# Side-chain requirements for an antibody against biphenyl 2,3-dioxygenase

A loop proline, preceded by two glycines, distinguishes this site on biphenyl 2,3-dioxygenase from Planctomycetota. Around it lie aspartates, histidines, an arginine and a hydrophobic patch on neighbouring strands. The binder is an antibody Fv. All structures and changes in binding described here come from computation, not measurement.

Target sequence: MSDFLAAAKVADVPEGGKLCLEVDDRFVVIVHLDGQYYCVDDVCTHDGGPLGDGELDEGCLVCPRHGAKFDVRTGEAAEMPATEPTARHEVKVEGDEILVKLADD

Starting design: VH: QVQLVQSGAEVKKPGASVKVSCKASGYTFTSHFMHWVRQAPGQGLEWMGEIEPGDGIPNYNEKFKSRVTMTRDTSTSTVYMELSSLRSEDTAVYYCARGNERFLQDLWGQGTTVTVSS VL: DIQMTQSPSSLSASVGDRVTITCRASQGITFGLAWYQQKPGKAPKLLIYSASRLQTGVPSRFSGSGSGTDFTFTISSLQPEDIATYYCQQYAYLPDTFGQGTKLEIK

Folding the sequences together gives this model.
């Protein structure tokens, strides 16, 4: 079981924004959507390539390599060619800090 | 033991086609994407496309899409790249390369020199 | 397509020198960058991925840093066997694209 780790400042992820970063040797993307913060792996499950540079489209990250979509709230694959979820991490805000608890894989 | 072995050098005339083979050994063939990258004499590297060996589905660089075909034969663990309508600027060394995490080229074939001359 | 621009195009250095090569992307690629070594007459060899992660079996004198658009590759103490051409590659967006290469020679 991992603990919550300090990852980013609230100011660095405005509403509708995202931030790609490394937390404890794991590349992740934090998304601020509809007043909530979410965090998923920076991994497209189609080919293992980076996901987080993709655009946000109605709550999904669109993989910039082949166009697979992942729901940032759950990590679930929402559009082909990916069929498997990417990992979702827990997020909480304490003061001006965003903390992430990495999921076990 | 883990290796990619490509077919031998080819000399072609403009307008012809070439088909280069890449035989994989020492690992599970269907677990890794296969990429094709070429290098013209004295030039840098150019990614041509990739193929998922399990289902045979290719994804081509748009620059080559109208002229390139990538296929595989799972019974021989071999990937093929065919380039048609050859021109002199297609003269290059053609490499196959295995994807480590499906996208990073961590194992390369020895290269196949294709010369296109009239 | 994302263009990758390397600097310098070539350089000469002495054994033991610290060597630095840079790579600039035409748009942000966050961490989707790799570095390759290609010795004369050989296929490229992957050295670094995810901008800073060392591939298994690669000597620790090689390192990478950067994110977004500006990336740096460093050889901390140049060895004779490091004579090669070095390429950066972005893989955040298809098609994958390579820098034009940096030819490294030993004085």

Numbering runs sequentially along each chain. Binder residues are labelled heavy or light, and unlabelled residues belong to the target. Each step is compared with the parent, the best design so far.

## Light Thr30Arg/Arg53Val/Tyr93Leu

Incorporating light Thr30Arg/Arg53Val/Tyr93Leu is predicted to reduce affinity sharply. In the parent, light Thr30 and light Tyr93 hydrogen-bond to Asp53, while light Arg53 forms a salt bridge with Glu22. Losing these polar contacts may be costly, but the variant cannot be placed reliably, so its contacts are unknown.

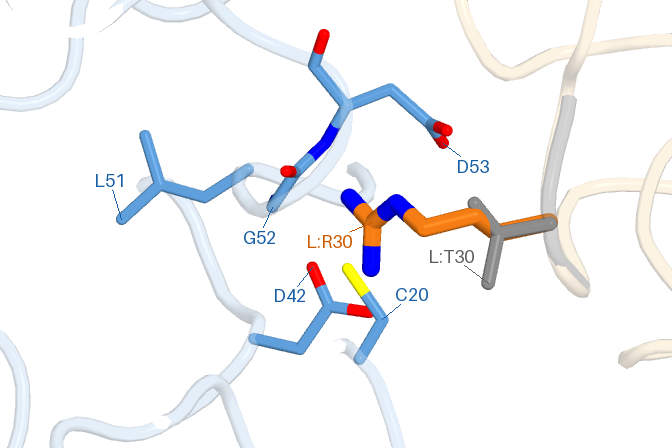
Light Thr30Arg, overlaid on the parent's pose, with the old side chain gray, the new one orange, and target Cys20, Asp42 and Asp53 blue. Each close-up shows one of several predicted models, with close polar atoms joined by dashes; some don't hold up in repeat predictions, and the text doesn't count them.

## Heavy Phe103Gly

The binder with heavy Phe103Gly is predicted to outbind the parent, and replaces it. The phenylalanine rests against Gly48 and Gly49, whereas the glycine makes a main-chain hydrogen bond with the backbone of Asp47. Removing the ring plausibly lets CDR-H3 approach this loop more closely. Light Arg53 also gains a salt bridge with Asp25.

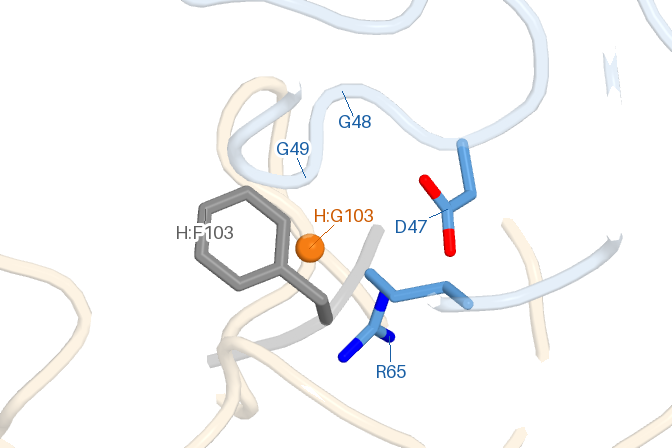
Heavy Phe103Gly beside Asp47, Gly48, Gly49 and Arg65.

## Heavy Arg102Asp

The binder bearing heavy Arg102Asp is expected to stick less well than the parent. Both side chains only graze the stretch from Asp47 to Pro50, so direct contacts explain little. Repulsion between the new carboxylate and Asp47 is a possible cause.

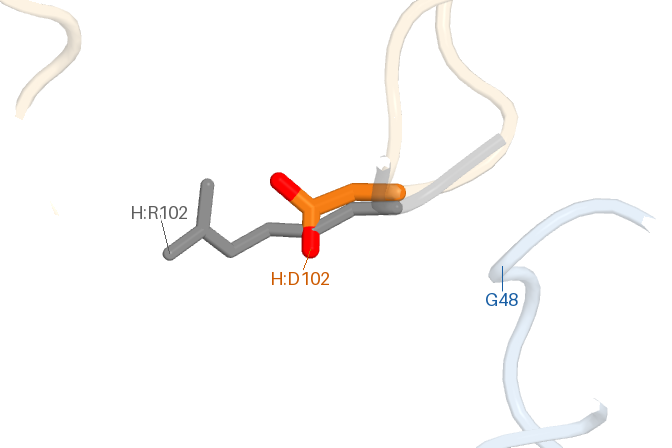
Heavy Arg102Asp near Gly48.

## Heavy Phe33Ile and light Arg53Gln/Tyr91His

For heavy Phe33Ile with light Arg53Gln/Tyr91His, predicted affinity is down steeply. The isoleucine scarcely reaches His46 and Asp47, which the phenylalanine covers. The glutamine replaces salt bridges to Glu22 and Asp25 with a hydrogen bond to Glu22, while the histidine preserves the tyrosine's contacts. Lost packing and lost charge pairing may both contribute.

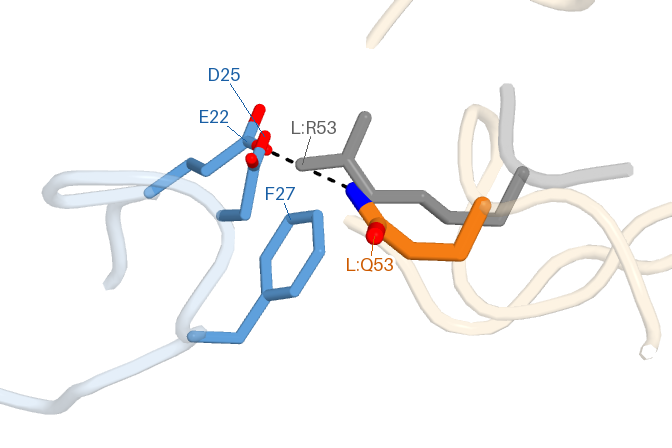
Light Arg53Gln with Glu22, Asp25 and Phe27.

## Heavy Glu50Leu and light Phe31Tyr/Ala92Leu

According to the structural model, heavy Glu50Leu with light Phe31Tyr/Ala92Leu greatly decreases binding. In the parent, heavy Glu50 hydrogen-bonds to His66, light Phe31 lies against Cys20, Leu21 and Phe27, and light Ala92 makes only marginal contact. No dependable arrangement emerges for the variant, and the loss cannot be assigned to one substitution.

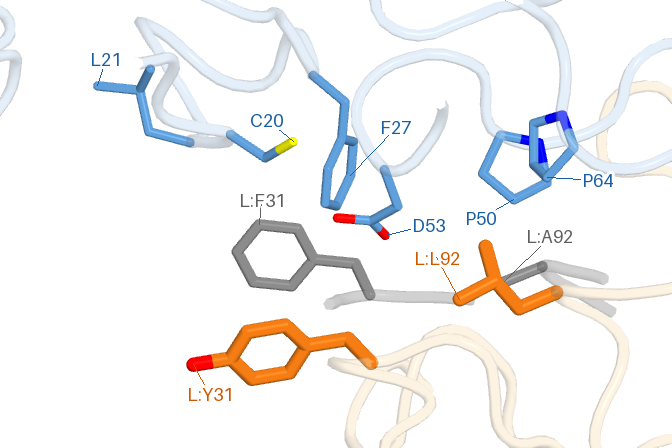
Light Phe31Tyr/Ala92Leu with Cys20, Leu21, Phe27, Pro50 and Pro64.

## Light Tyr93His

Carrying light Tyr93His, the binder is predicted to attach about as firmly as the parent, which is retained. Histidine keeps the packing against Asp53 and Pro64 and adds a hydrogen bond to Asp53, but light Thr30 loses its own bond to that residue. The changes may cancel.

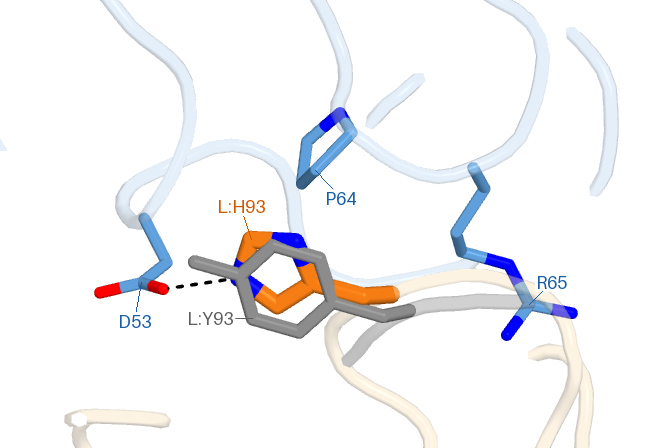
Light Tyr93His beside Asp53, Pro64 and Arg65.

## Light Gly32Thr

Incorporating light Gly32Thr lowers computed affinity substantially. The glycine hardly meets Pro50, whereas threonine presses against it and hydrogen-bonds to Asp53. These added contacts do not explain the loss. CDR-L1 may need the small size or backbone freedom of glycine here.

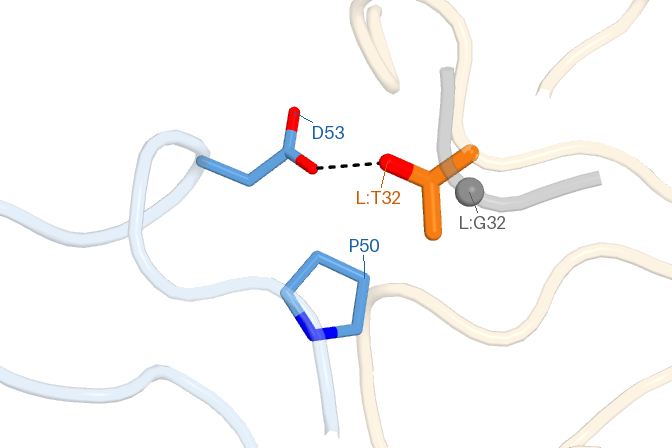
Light Gly32Thr with Pro50 and Asp53.

## Heavy Gly103Met and light Ser50Thr/Ala92Arg

The binder with heavy Gly103Met and light Ser50Thr/Ala92Arg falls far short of the parent in predicted binding. Methionine contacts Asp47, Gly49 and Arg65 but forfeits the backbone bond to Asp47. Threonine stays on Phe27, and arginine lies across Pro50 and Pro64 and pairs with Asp53, which loses its bond to light Thr30. Renewed bulk in CDR-H3 is a plausible cause, though not an isolated one.

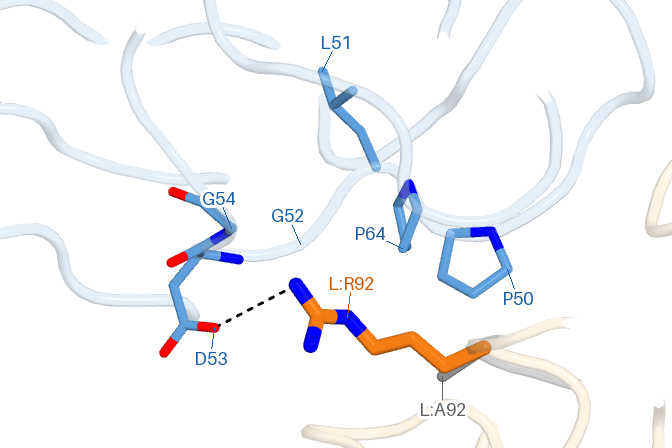
Light Ala92Arg with Pro50, Gly52, Asp53 and Pro64.

## Heavy Arg102His and light Ala92Leu

The binder bearing heavy Arg102His and light Ala92Leu is modelled to stick better than the parent, and both substitutions are carried forward. The histidine remains peripheral, like the arginine. The leucine reaches beyond alanine to settle against Pro50, Gly52 and Pro64. Covering the nonpolar proline rings could explain the gain, although the substitutions are not separated and the same leucine does not rescue its earlier combination.

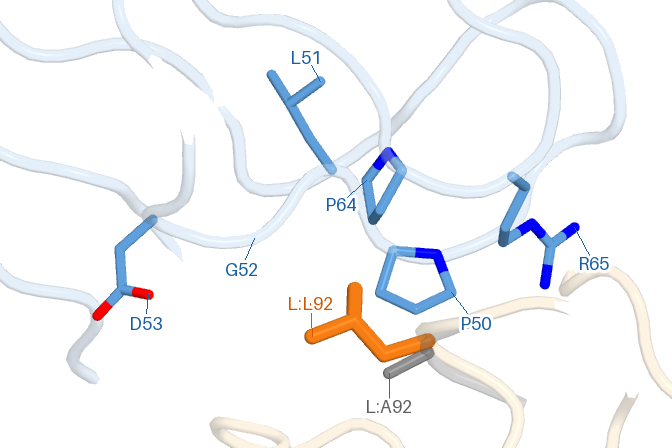
Light Ala92Leu with Pro50, Gly52, Pro64 and Arg65.

## Heavy His102Glu and light Phe31Arg/Tyr91Arg

With heavy His102Glu and light Phe31Arg/Tyr91Arg, the affinity prediction points far downward. Light Arg31 pairs with Asp42 but abandons Cys20 and Leu21. Light Arg91 pairs with Asp47 but leaves Pro50 and approaches the similarly charged Arg65, while the glutamate stays at the margin. The new salt bridges apparently cannot repay the lost hydrophobic packing and possible repulsion.

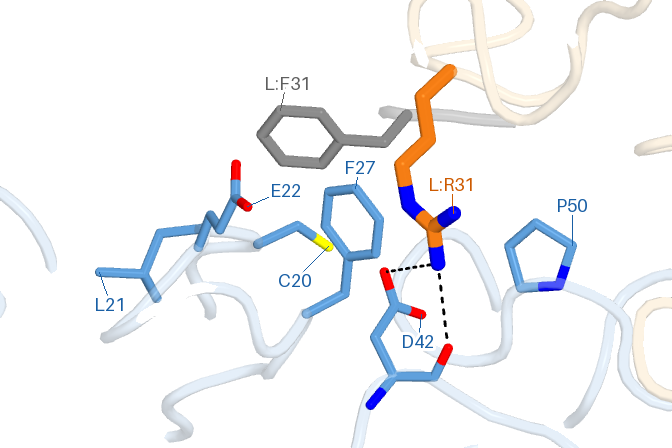
Light Phe31Arg with Cys20, Leu21, Phe27, Asp42 and Pro50.

## Heavy Glu101Asp

In the structural model, heavy Glu101Asp leaves binding essentially unaffected, and the parent stands. Either acid only brushes Asp47 and Gly48, so shortening it probably matters little. Heavy Asn59 loses its hydrogen bond to His66 without evident cost.

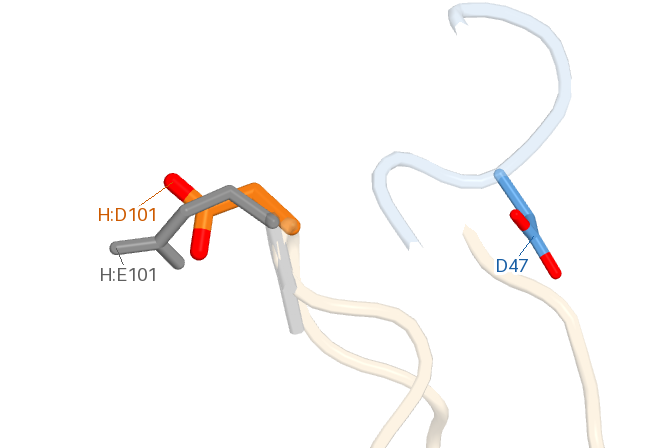
Heavy Glu101Asp near Asp47.

## Heavy His102Ser

Carrying heavy His102Ser, the binder is expected to attach with similar firmness, and histidine is retained. Neither residue does more than skim Gly48, Gly49 and Pro50, suggesting that the ring is dispensable. The backbone bond to Arg65 shifts from light Tyr91 to light Leu92.

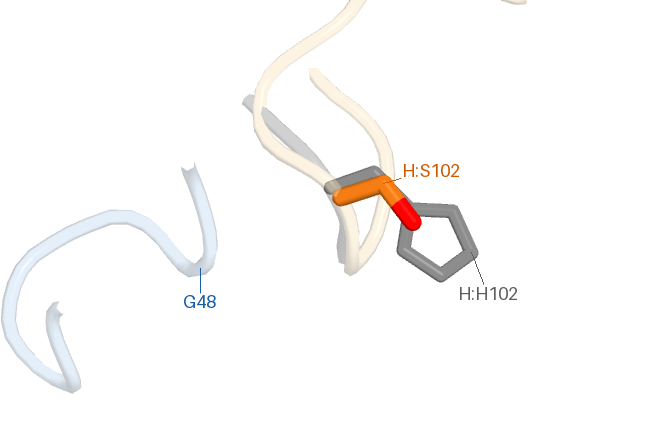
Heavy His102Ser near Gly48.

## Light Leu92Val

Incorporating light Leu92Val is not predicted to alter affinity appreciably, so leucine stays. Valine touches Asp53 instead of Gly52 but still spans Pro50 and Pro64. Either branched hydrophobic side chain seems sufficient for these rings.

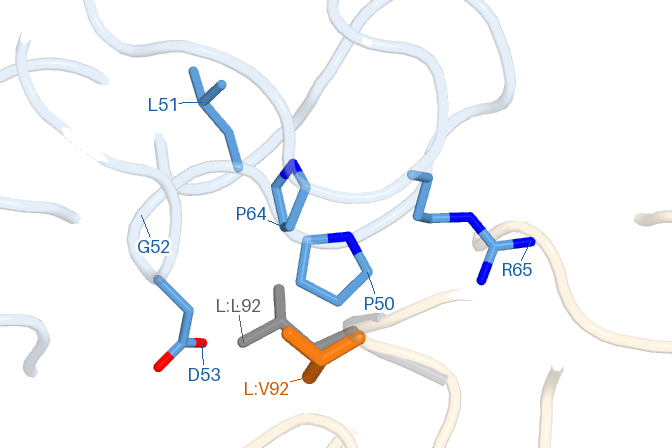
Light Leu92Val with Pro50, Gly52, Asp53 and Pro64.

## Light Tyr91Arg/Leu92Ala/Tyr93Arg

The binder with light Tyr91Arg/Leu92Ala/Tyr93Arg is predicted to underperform the parent by a wide margin. Light Arg91 again gives up Pro50 and sits near Arg65, and the alanine scarcely reaches either proline. Light Arg93 keeps contact with Pro64 and bonds to the Asp53 backbone. Uncovering Pro50 while bringing positive charges together is the likeliest explanation.

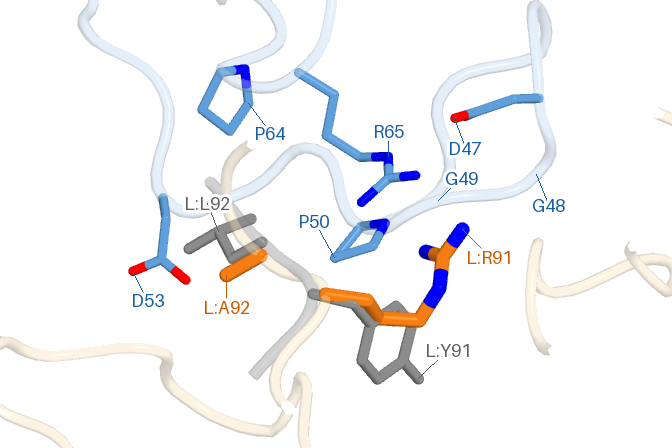
Light Tyr91Arg/Leu92Ala with Asp47, Pro50, Pro64 and Arg65.

## Light Arg53Tyr

The binder bearing light Arg53Tyr is computed to stick less well than the parent. Tyrosine keeps contact with Phe27 and both hydrogen-bonds to and rests against Glu22, but the Glu22 salt bridge and the contacts with Asp25 disappear. This acidic edge of the site appears to prefer a long, positively charged partner.

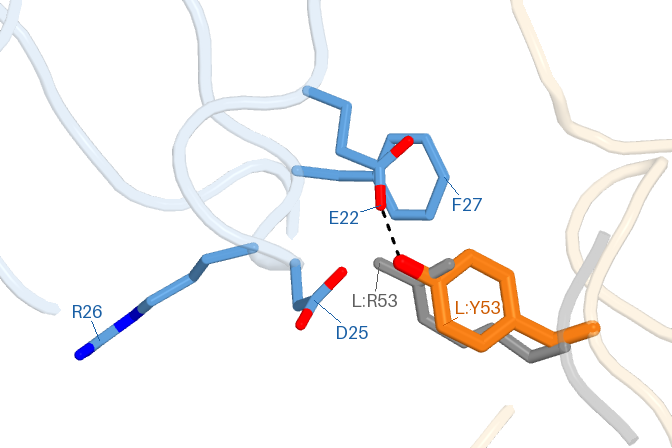
Light Arg53Tyr with Glu22, Asp25, Arg26 and Phe27.

## Heavy Gly99Leu/Glu101Asp and light Ser50Leu

According to the structural model, heavy Gly99Leu/Glu101Asp with light Ser50Leu increases binding, and the variant becomes the parent. Light Leu50 meets Phe27, as serine does, but offers the ring more nonpolar surface. Heavy Leu99 just reaches Asp47, where glycine has no stable contact, and heavy Asp101 remains peripheral. Because the aspartate is neutral alone, one or both leucines probably supply the gain.

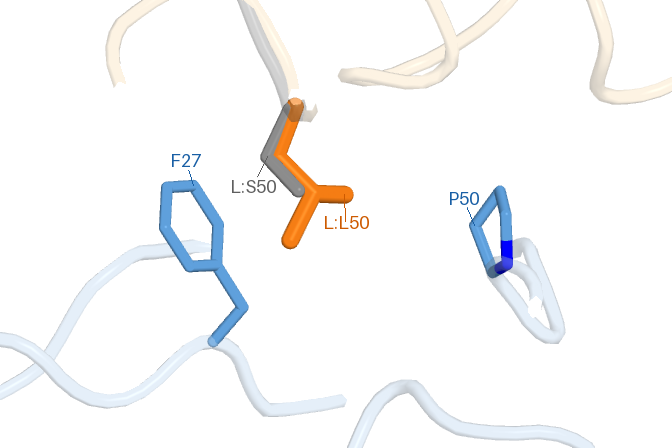
Light Ser50Leu with Phe27 and Pro50.

## Light Leu94Gln

Carrying light Leu94Gln, the binder is predicted to hold on about equally well, and leucine is kept. Glutamine loses contact with His66 but still lies along Arg65, which suggests that this position need not be strictly hydrophobic.

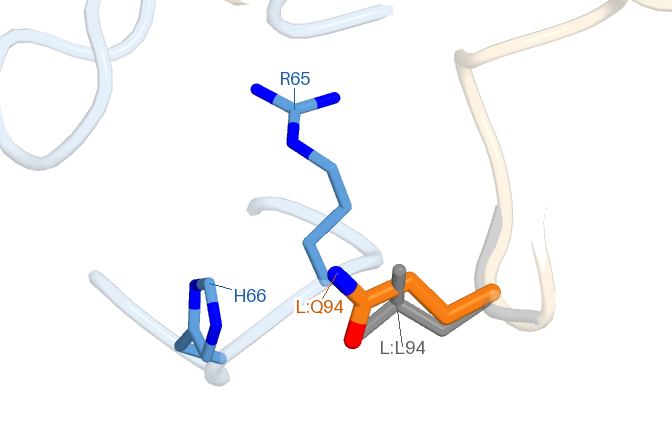
Light Leu94Gln beside Arg65 and His66.

## Heavy His102Lys and light Gly32Ser

For heavy His102Lys with light Gly32Ser, predicted affinity drops heavily. Lysine, like histidine, stays at the fringe. Serine presses on Pro50, while neighbouring light Thr30 loses Cys20 and light Phe31 loses Cys20 and Leu21. Together with the threonine result, this suggests that a side chain at light position 32 disturbs CDR-L1, although the lysine may contribute.

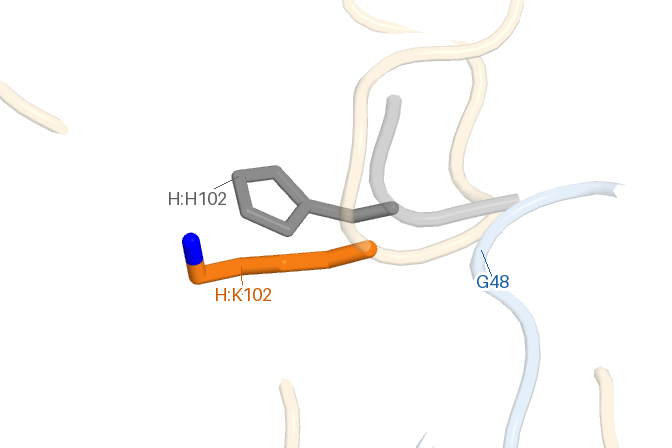
Heavy His102Lys near Gly48.

## Heavy Gly99Leu/Glu101Asp/Arg102His/Phe103Gly and light Ser50Leu/Ala92Leu

The best design overall combines heavy Gly99Leu/Glu101Asp/Arg102His/Phe103Gly with light Ser50Leu/Ala92Leu. It is predicted to bind far better than the starting design, with a confidently modelled interface.

Final design: VH: QVQLVQSGAEVKKPGASVKVSCKASGYTFTSHFMHWVRQAPGQGLEWMGEIEPGDGIPNYNEKFKSRVTMTRDTSTSTVYMELSSLRSEDTAVYYCARLNDHGLQDLWGQGTTVTVSS VL: DIQMTQSPSSLSASVGDRVTITCRASQGITFGLAWYQQKPGKAPKLLIYLASRLQTGVPSRFSGSGSGTDFTFTISSLQPEDIATYYCQQYLYLPDTFGQGTKLEIK

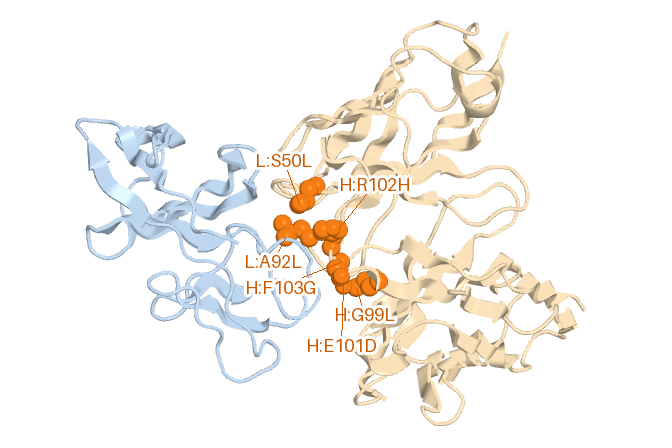
The final complex, with the target pale blue, the binder pale orange and side chains that differ from the start as orange spheres.

The predictions favor nonpolar cover for the target's prolines and strand patch. Light Tyr91 rests on Pro50, leucine or valine at light 92 spans Pro50 and Pro64, and light Phe31 and light Leu50 meet Phe27. Arginine suits light 53, beside Glu22 and Asp25. Heavy Phe33, heavy Glu50 and heavy Glu52 engage the His46 and His66 region, though none is tested alone. Glycine is favored at heavy 103, where the backbones meet, and at light 32, beside Pro50.

There is predicted latitude for aspartate at heavy 101, serine at heavy 102, histidine at light 93 and glutamine at light 94. The predictions disfavor side chains at the two glycine positions, an acid at heavy 102 and loss of the charge at light 53. On the weaker evidence of combined substitutions, they also disfavor arginine at light 31, 91 or 92, even where it gains a salt bridge.